# Nanobody variants against a bacterial Aha1-like domain protein

The target was a bacterial Activator of Hsp90 ATPase homologue 1/2-like C-terminal domain-containing protein.

Target sequence: MTANVMVVVERQFDFPRQEVFRAWTDPQQLKRWRGSPGWHVEDETVGGDLKLGGRHTHVKIRDNDPTTRVVTDGVYSEYFEPDVFVSRERITGDPGIDPNVPLELRVEFTKYGREGKGTLVRIIQGPYDPDVAGWHGEGWEKELTRLQNFLAGTGEYANGGRA

Starting nanobody, numbered sequentially along the chain: QVQLVETGGGLVQAGGSLRLSCVASGGTSNIYSIGWFRQAPGKERDFVAGIQWDTNVTYYQDSVKGRFTISRDNAKNTVYLQMNSLKPEDTAVYYCKALVYDENNPNVLIAVWGRGTLVTVSS

Co-folded model of the target and the binder:
């Protein structure tokens, strides 16, 4: 294969970059929002060393079937808080992902909106087979909606839900 | 399909300067970003410097900040790495990497690497 396909997903947030960056990289925040509806992050599995070369991990579990587990292990290959991080990741337990093919997750946090008070998040992740890139993009859209609700304290996070 | 060629490597004494060039060809109107990476013998490939195409924001690894400058020439589809005050620990093969929008699917990027250029800094 002569080229790798990287999925690109964008979302605008009415929150400062530092806040959005830490919602992603701080394990105690990440565990509250990561995962599509029907999934959650297992508390005792989260960890992360927030720096270049830092290792991080989390485990997603299906809400109604705790034996269905997706493990992410990553190492930050770039880490420029609050602008961008890049993580080299191994994902195990997802039938759509070969754990022997390392994934790269790049997340960019750009000032957005009046006076730069908001954040444009751009996710770039792969390599993926072109035939399944749309599926992975749709998955990110669902997770970004969850992130929005977590930051805003709305939906399932109203009154401190998913604490 | 985009191709990248690095030039400008060579042997230089500590304290010297080199300018590396990364020339992009083949569908270059869709470039999203270009960055420089380096790989020393026995080590993993490490980020050096990068430039975001839409904002012109630049990033530098701490060990090169103040000594290296990334810049671009859009007319020539070329990105430069000006390396000043070179140290023996800067010895490595330097690679450029581009992220490029796919012409057939604008929701994906393609990662492309150059073949590298060797920089040797002697003491």
């Amino acid at each position: 294969m002569t080229a790798n396909v990287m999925v690109v997903v964008e979302r605008q947030f009415d929150f400062p970059r530092q806040e959005v960056f830490r919602a992603w990289t701080d394990p105690q925040q990440l565990k509250r929002w990561r995962g599509s509806p029907g999934w959650h992050v297992e508390d005792e599995t989260v960890g992360g060393d927030l720096k270049l070369g830092g290792r991080h991990t989390h485990v997603k579990i299906r809400d109604n079937d705790p034996t269905t587990r997706v493990v992410t292990d990553g190492v930050y290959s770039e880490y420029f808080e609050p602008d961008v991080f890049v993580s080299r990741e191994r994902i195990t337990g997802d039938p759509g992902i070969d754990p022997n093919v390392p994934l790269e997750l790049r997340v960019e946090f750009t000032k957005y909106g009046r006076e730069g008070k908001g954040t444009l998040v751009r996710i770039i992740q792969g390599p993926y087979d072109p035939d399944v890139a749309g599926w992975h993009g749709e998955g990110w859209e669902k997770e970004l909606t969850r992130l929005q609700n977590f930051l805003a304290g709305t939906g399932e996070y109203a009154n401190g839900g998913r604490a | 399909q985009v191709q990248l060629v690095e030039t400008g490597g060579g042997l230089v004494q500590a304290g010297g300067s080199l300018r590396l060039s990364c020339v992009a060809s083949g569908g270059t109107s869709n470039i999203y970003s270009i960055g420089w990476f380096r790989q020393a013998p026995g080590k993993e490939r490490d980020f050096v410097a990068g430039i975001q195409w839409d904002t012109n924001v630049t990033y530098y690894q701490d060990s090169v900040k103040g000594r290296f400058t990334i810049s671009r020439d859009n007319a020539k589809n070329t990105v430069y790495l000006q390396m000043n005050s070179l140290k023996p620990e800067d010895t490595a093969v330097y690679y450029c990497k581009a992220l490029v929008y796919d012409e057939n699917n604008p929701n994906v990027l393609i990662a492309v690497w150059g073949r590298g250029t060797l920089v040797t800094v002697s003491s």

All structures and outcomes described here were computed, and none was measured in an experiment.

## Round 1: Leu109→Asn

Leu109, in the binder's CDR3, packed against target Val8 and Ile124 and formed a backbone hydrogen bond with target Met6. With asparagine there, predicted binding was weaker than for the starting sequence. The variant could not be placed reliably on the target, probably because a small polar amide suited this hydrophobic patch poorly.

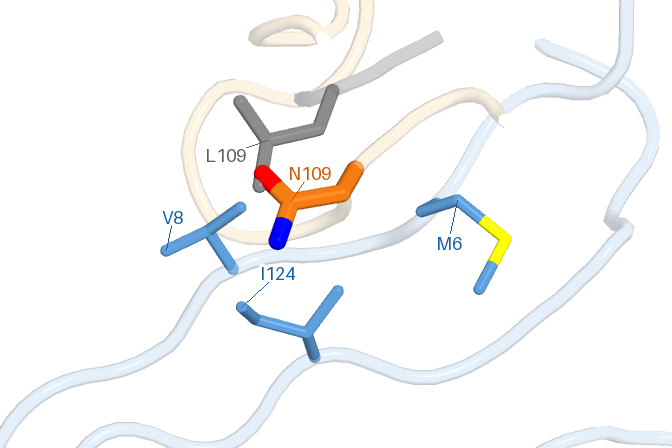
Leu109→Asn overlaid on the parent pose near target Met6, Val8 and Ile124, with the old side chain gray, the new one orange and target residues blue. These views use one predicted model apiece and draw its polar contacts as dashes; the text counts only contacts that most of the models share.

## Round 2: Tyr32→Phe + Asp54→Gln

In CDR1, Tyr32 hydrogen-bonded to target Glu108 and Arg122 and packed against both, as well as Ile124. In CDR2, Asp54 formed a salt bridge with the same arginine. The double change scored below the parent sequence, and its binding geometry was uncertain. Losing the tyrosine hydroxyl or the aspartate charge could have been responsible, but the two effects were not separable.

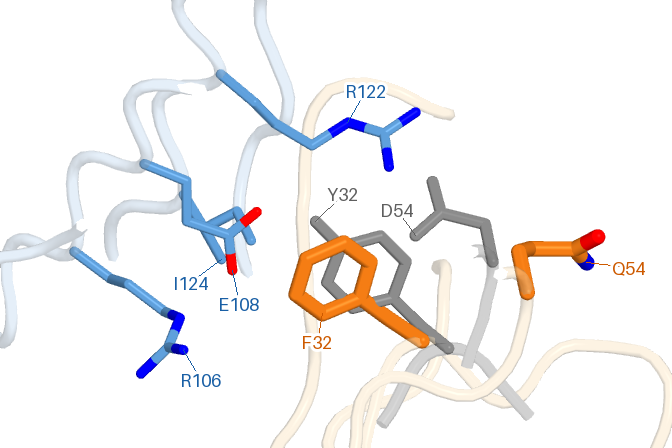
Tyr32→Phe + Asp54→Gln overlaid on the parent pose near target Arg106, Glu108, Arg122 and Ile124.

## Round 3: Asp54→Tyr

Binder Asp54, the salt-bridge partner of target Arg122, was next changed alone. Tyrosine was disfavored by the calculation, and no dependable complex emerged. A bulky neutral ring may have fitted poorly, or the charge pair may have helped in this particular parent sequence.

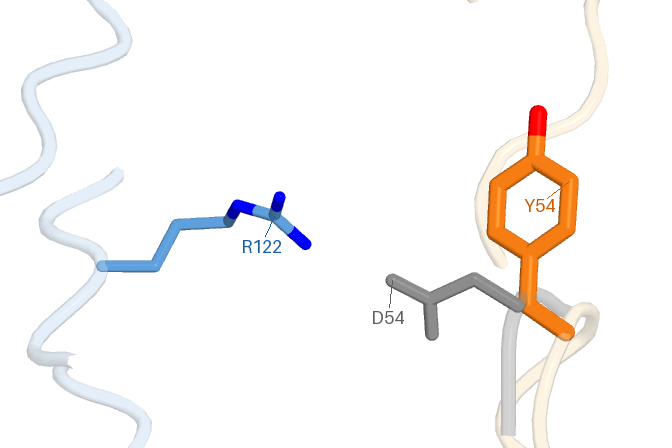
Asp54→Tyr beside target Arg122.

## Round 4: Ile110→Asn

Ile110 of CDR3 only grazed target Asn4. Its replacement with asparagine was expected to reduce affinity and left the binding mode unresolved. So faint a contact did not explain the loss, although a β-branched hydrophobic residue might have helped hold the loop in an extended shape.

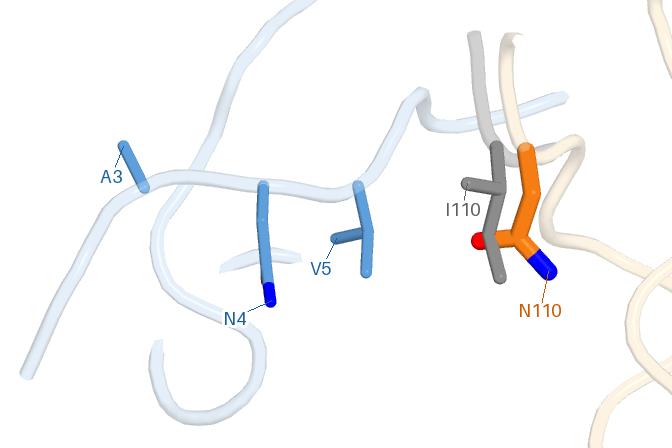
Ile110→Asn near target Ala3, Asn4 and Val5.

## Round 5: Leu99→Ile

CDR3 residue Leu99 rested against target Ile124. Its isomer, isoleucine, scored below the parent sequence and gave no trustworthy pose. Because size and hydrophobicity were preserved, the likely cause was shape: branching closer to the backbone may have disturbed local packing.

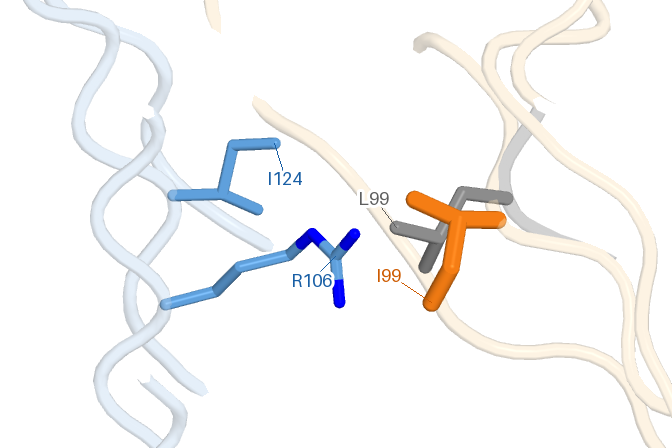
Leu99→Ile overlaid on the parent pose near target Arg106 and Ile124.

## Round 6: Tyr32→Arg

Arginine replaced binder Tyr32, which had provided hydrogen bonds to target Glu108 and Arg122 and packing that extended to Ile124. Predicted binding was weaker, with no well-defined arrangement of the two proteins. Arginine could in principle pair with the glutamate, but it removed the aromatic ring and may have been repelled by target Arg122.

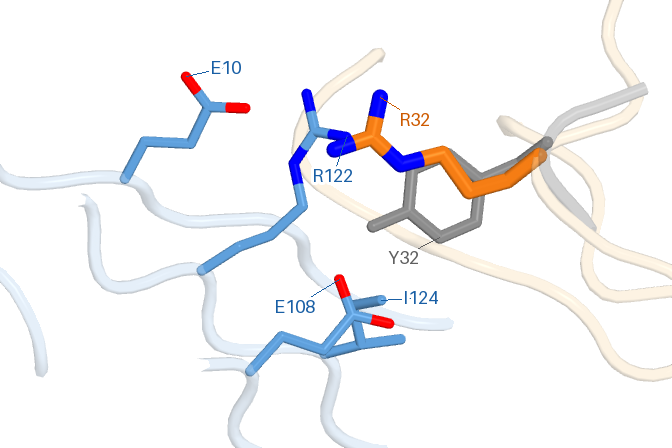
Tyr32→Arg overlaid on the parent pose near target Glu10, Glu108, Arg122 and Ile124.

## Round 7: Tyr101→Trp + Ile110→Gln

Both changes lay in CDR3, where Tyr101 had no persistent target contact and Ile110 just brushed target Asn4. The calculation disfavored the pair and did not settle on a reliable complex. The penalty could not be assigned to either change, though a polar amide at position 110 recalled round 4. The starting sequence remained the parent sequence.

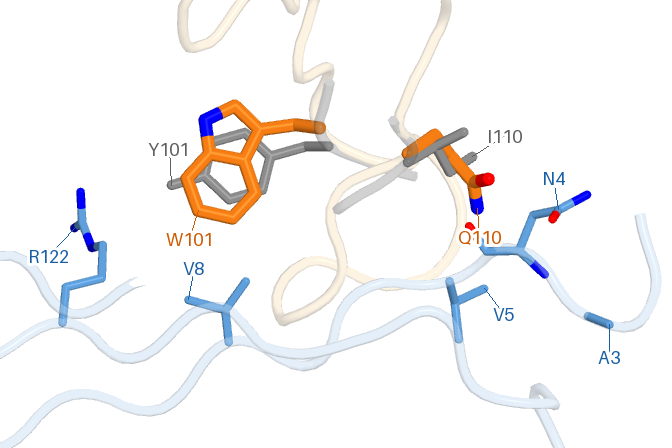
Tyr101→Trp + Ile110→Gln near target Ala3, Asn4, Val5, Val8 and Arg122.

## Round 8: Tyr59→Arg + Asn107→Lys

Tyr59 of CDR2 lay against target Phe80, Asp83 and Val84, while Asn107 of CDR3 formed a backbone hydrogen bond with target Val8. Predicted binding was much stronger after the double change, and both substitutions were carried forward.

Binder Arg59 still packed on Phe80 and Val84 and added a salt bridge with Asp83, despite approaching the like-charged target Arg106. Binder Lys107 retained the backbone bond. Arginine plausibly suited its site by combining a long packing surface with a charge complementary to the aspartate, but the gain belonged to the pair. The salt bridge between binder Asp54 and target Arg122 disappeared, suggesting that it was dispensable in this background.

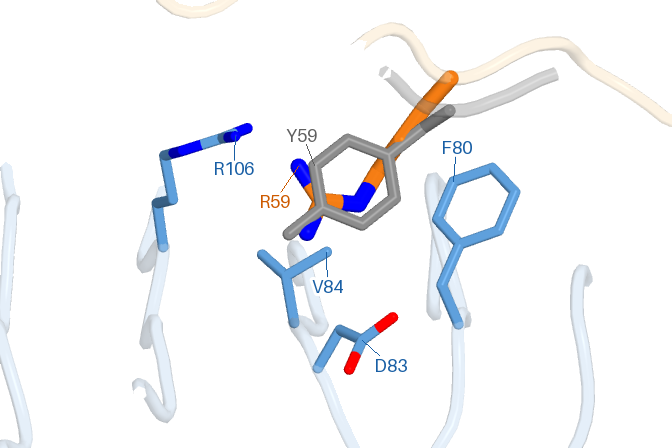
Tyr59→Arg among target Phe80, Asp83, Val84 and Arg106.

## Round 9: Arg59→Trp

Binder Arg59, which packed on target Phe80 and Val84 and paired with Asp83, was changed to tryptophan. This variant scored far below the new parent sequence and could not be positioned with confidence. The loss occurred with Lys107 still present, so arginine apparently supplied a charge or flexible reach that a large rigid ring could not.

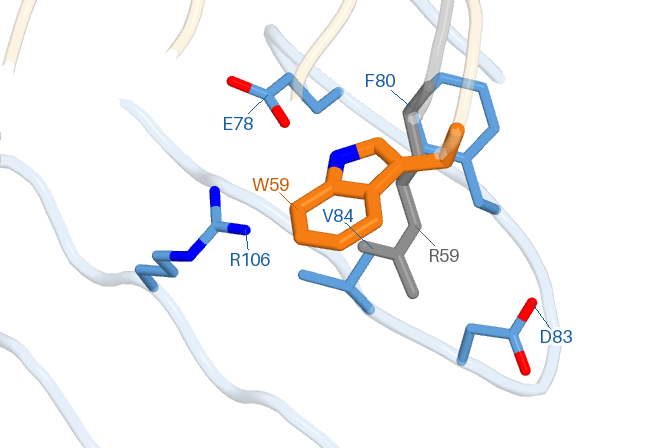
Arg59→Trp near target Glu78, Phe80, Asp83, Val84 and Arg106.

## Round 10: Lys107→Gln

Binder Lys107 engaged target Val8 through a backbone hydrogen bond. Glutamine at this position was expected to reduce affinity sharply, and the modelled complex was unreliable. The contacts offered no explanation, since glutamine has the same backbone groups. A longer-range benefit of the positive charge was one possibility.

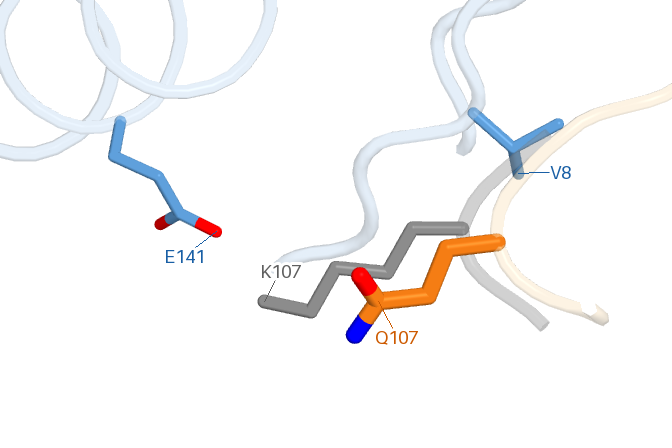
Lys107→Gln near target Val8 and Glu141.

## Round 11: Arg59→Val + Leu109→Val

Valine replaced both binder Arg59, which contacted target Phe80, Asp83 and Val84, and binder Leu109, which bonded to the backbone of target Met6 and packed on Val8 and Ile124. The combination was strongly disfavored by the calculation, and no credible pose was obtained. Valine may have been too short at either site, and it also removed the charge at position 59. The individual contributions remained unknown.

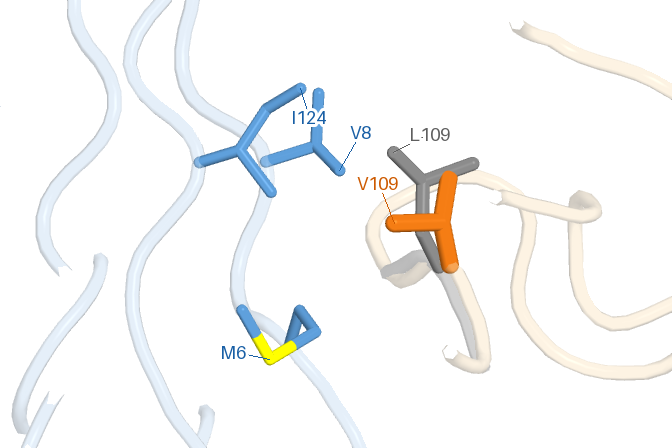
Leu109→Val near target Met6, Val8 and Ile124.

## Round 12: Tyr101→Trp

Binder Tyr101, which lacked a stable contact with the target, was changed to tryptophan on its own. The variant scored above the parent sequence and replaced it. Trp101 packed against target Val8, probably because the larger ring reached hydrophobic surface that tyrosine had missed. This cast suspicion on Gln110 in round 7, although the parent sequences also differed.

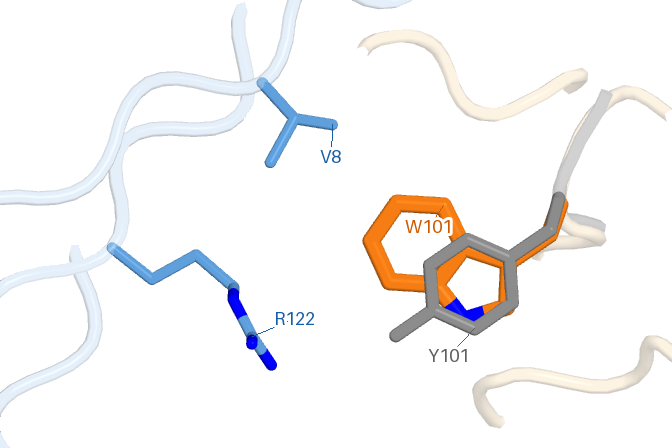
Tyr101→Trp near target Val8 and Arg122.

## Round 13: Val108→Leu

Val108 of CDR3 packed against target Val5. Predicted binding was essentially unchanged with leucine, and valine was retained. Leu108 touched target Val7 as well as Val5, so the site appeared to tolerate a larger aliphatic residue without rewarding the added contact.

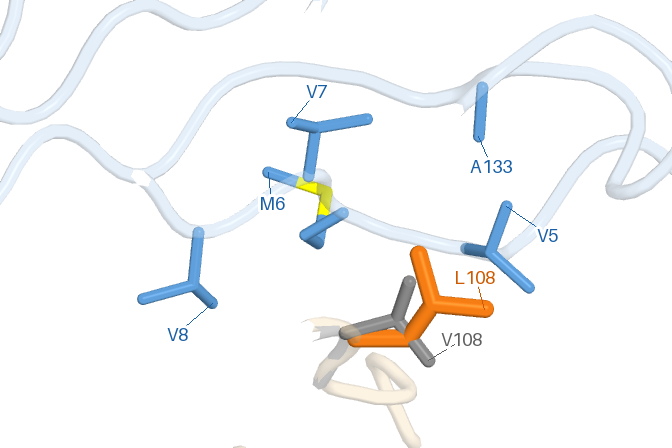
Val108→Leu near target Val5, Met6, Val7, Val8 and Ala133.

## Round 14: Leu109→Met

Methionine replaced binder Leu109, which packed on target Val8 and Ile124 and hydrogen-bonded to the backbone of Met6. The change was expected to enhance affinity and was carried forward. Met109 kept the same partners, so no new contact accounted for the gain. Its longer, flexible side chain may have fitted the hydrophobic patch more closely, consistent with the lower-scoring variants that carried the shorter asparagine or valine.

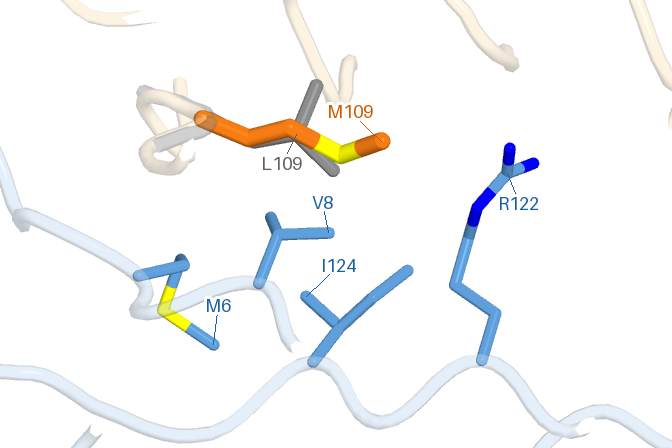
Leu109→Met near target Met6, Val8, Arg122 and Ile124.

## Round 15: Tyr32→Arg

In the current parent sequence, binder Tyr32 hydrogen-bonded to and packed against target Glu108 and Arg122. Arginine was disfavored by the calculation, as in round 6, and was not kept.

Binder Arg32 formed a salt bridge with Glu108 but lay close to the positive charges of target Arg106 and Arg122. Elsewhere, binder Ile110 gained packing on target Asn4, and binder Glu44 lost its salt bridge with target Arg88. Repulsion and the loss of ring packing probably outweighed the new charge pair.

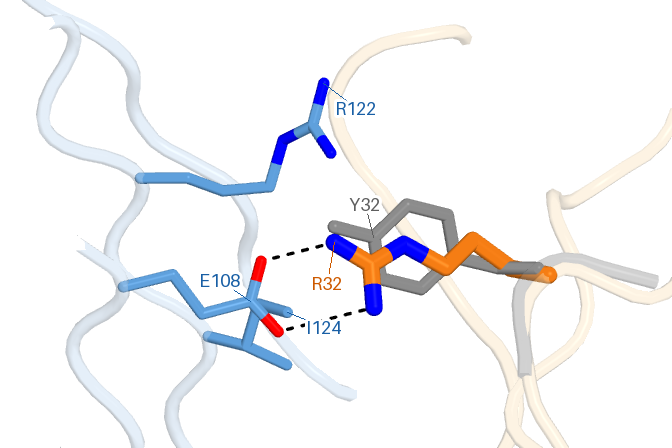
Tyr32→Arg near target Glu108, Arg122 and Ile124.

## Round 16: Ile110→Asp

By this stage, binder Ile110 packed on target Ala3 and Val5. With aspartate in its place, predicted binding was much weaker and the binder's placement was uncertain. A carboxylate was probably a poor match for these nonpolar neighbors, in line with the earlier polar substitutions here.

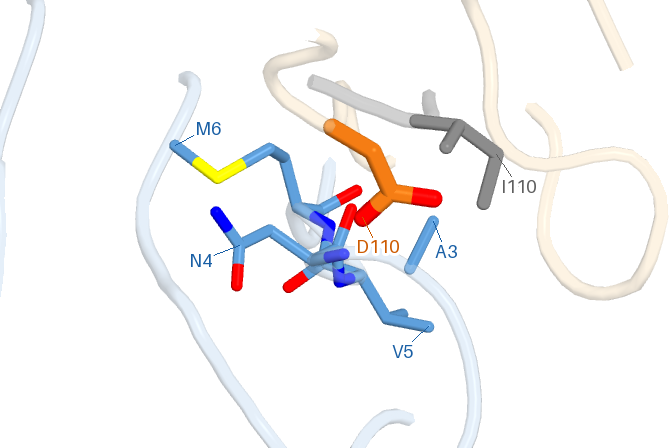
Ile110→Asp overlaid on the parent pose near target Ala3, Asn4, Val5 and Met6.

## Final design and interface preferences

The best design came from round 14 and carried Tyr59→Arg + Tyr101→Trp + Asn107→Lys + Leu109→Met. It scored far above the starting sequence, and its interface was predicted with confidence.

Final sequence: QVQLVETGGGLVQAGGSLRLSCVASGGTSNIYSIGWFRQAPGKERDFVAGIQWDTNVTRYQDSVKGRFTISRDNAKNTVYLQMNSLKPEDTAVYYCKALVWDENNPKVMIAVWGRGTLVTVSS

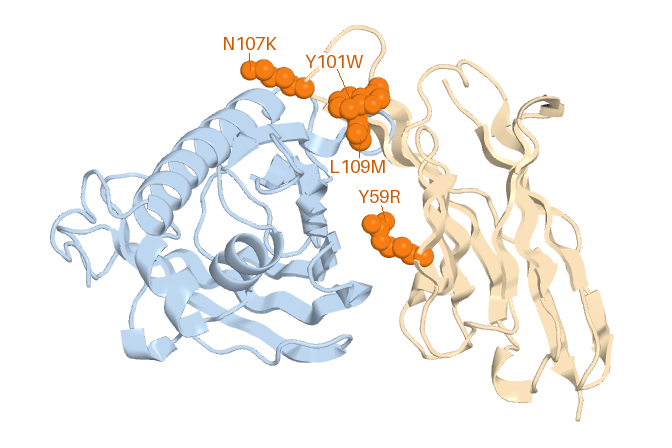
The final complex, with the target pale blue, the binder pale orange and side chains that differ from the start shown as orange spheres.

The predictions favored a CDR3 running along the target's N-terminal strand, with backbone hydrogen bonds from binder Lys107, Met109 and Ala111 to target Val8, Met6 and Asn4, respectively. Hydrophobic binder side chains accompanied this pairing: Trp101 on Val8 and Arg122, Met109 on Val8 and Ile124, Ile110 on Ala3 and Val5, and valine or leucine at position 108 on Val5. Lysine was preferred to glutamine at position 107 for reasons that remained unclear.

Outside CDR3, the calculation favored binder Tyr32 against target Glu108 and Arg122, and binder Arg59 against target Phe80 and Val84. The bridge from Arg59 to target Asp83 was absent from the final model, so charge pairing may not fully explain that preference. Other modelled contacts, never varied, included salt bridges from binder Glu44 and Lys97 to target Arg88 and Glu104, and packing of binder Phe47 on target Glu78 and Phe80.

The predictions argued against polar residues at binder positions 109 and 110, arginine at 32 and tryptophan at 59, and, in the starting background, against tyrosine at 54 and isoleucine at 99.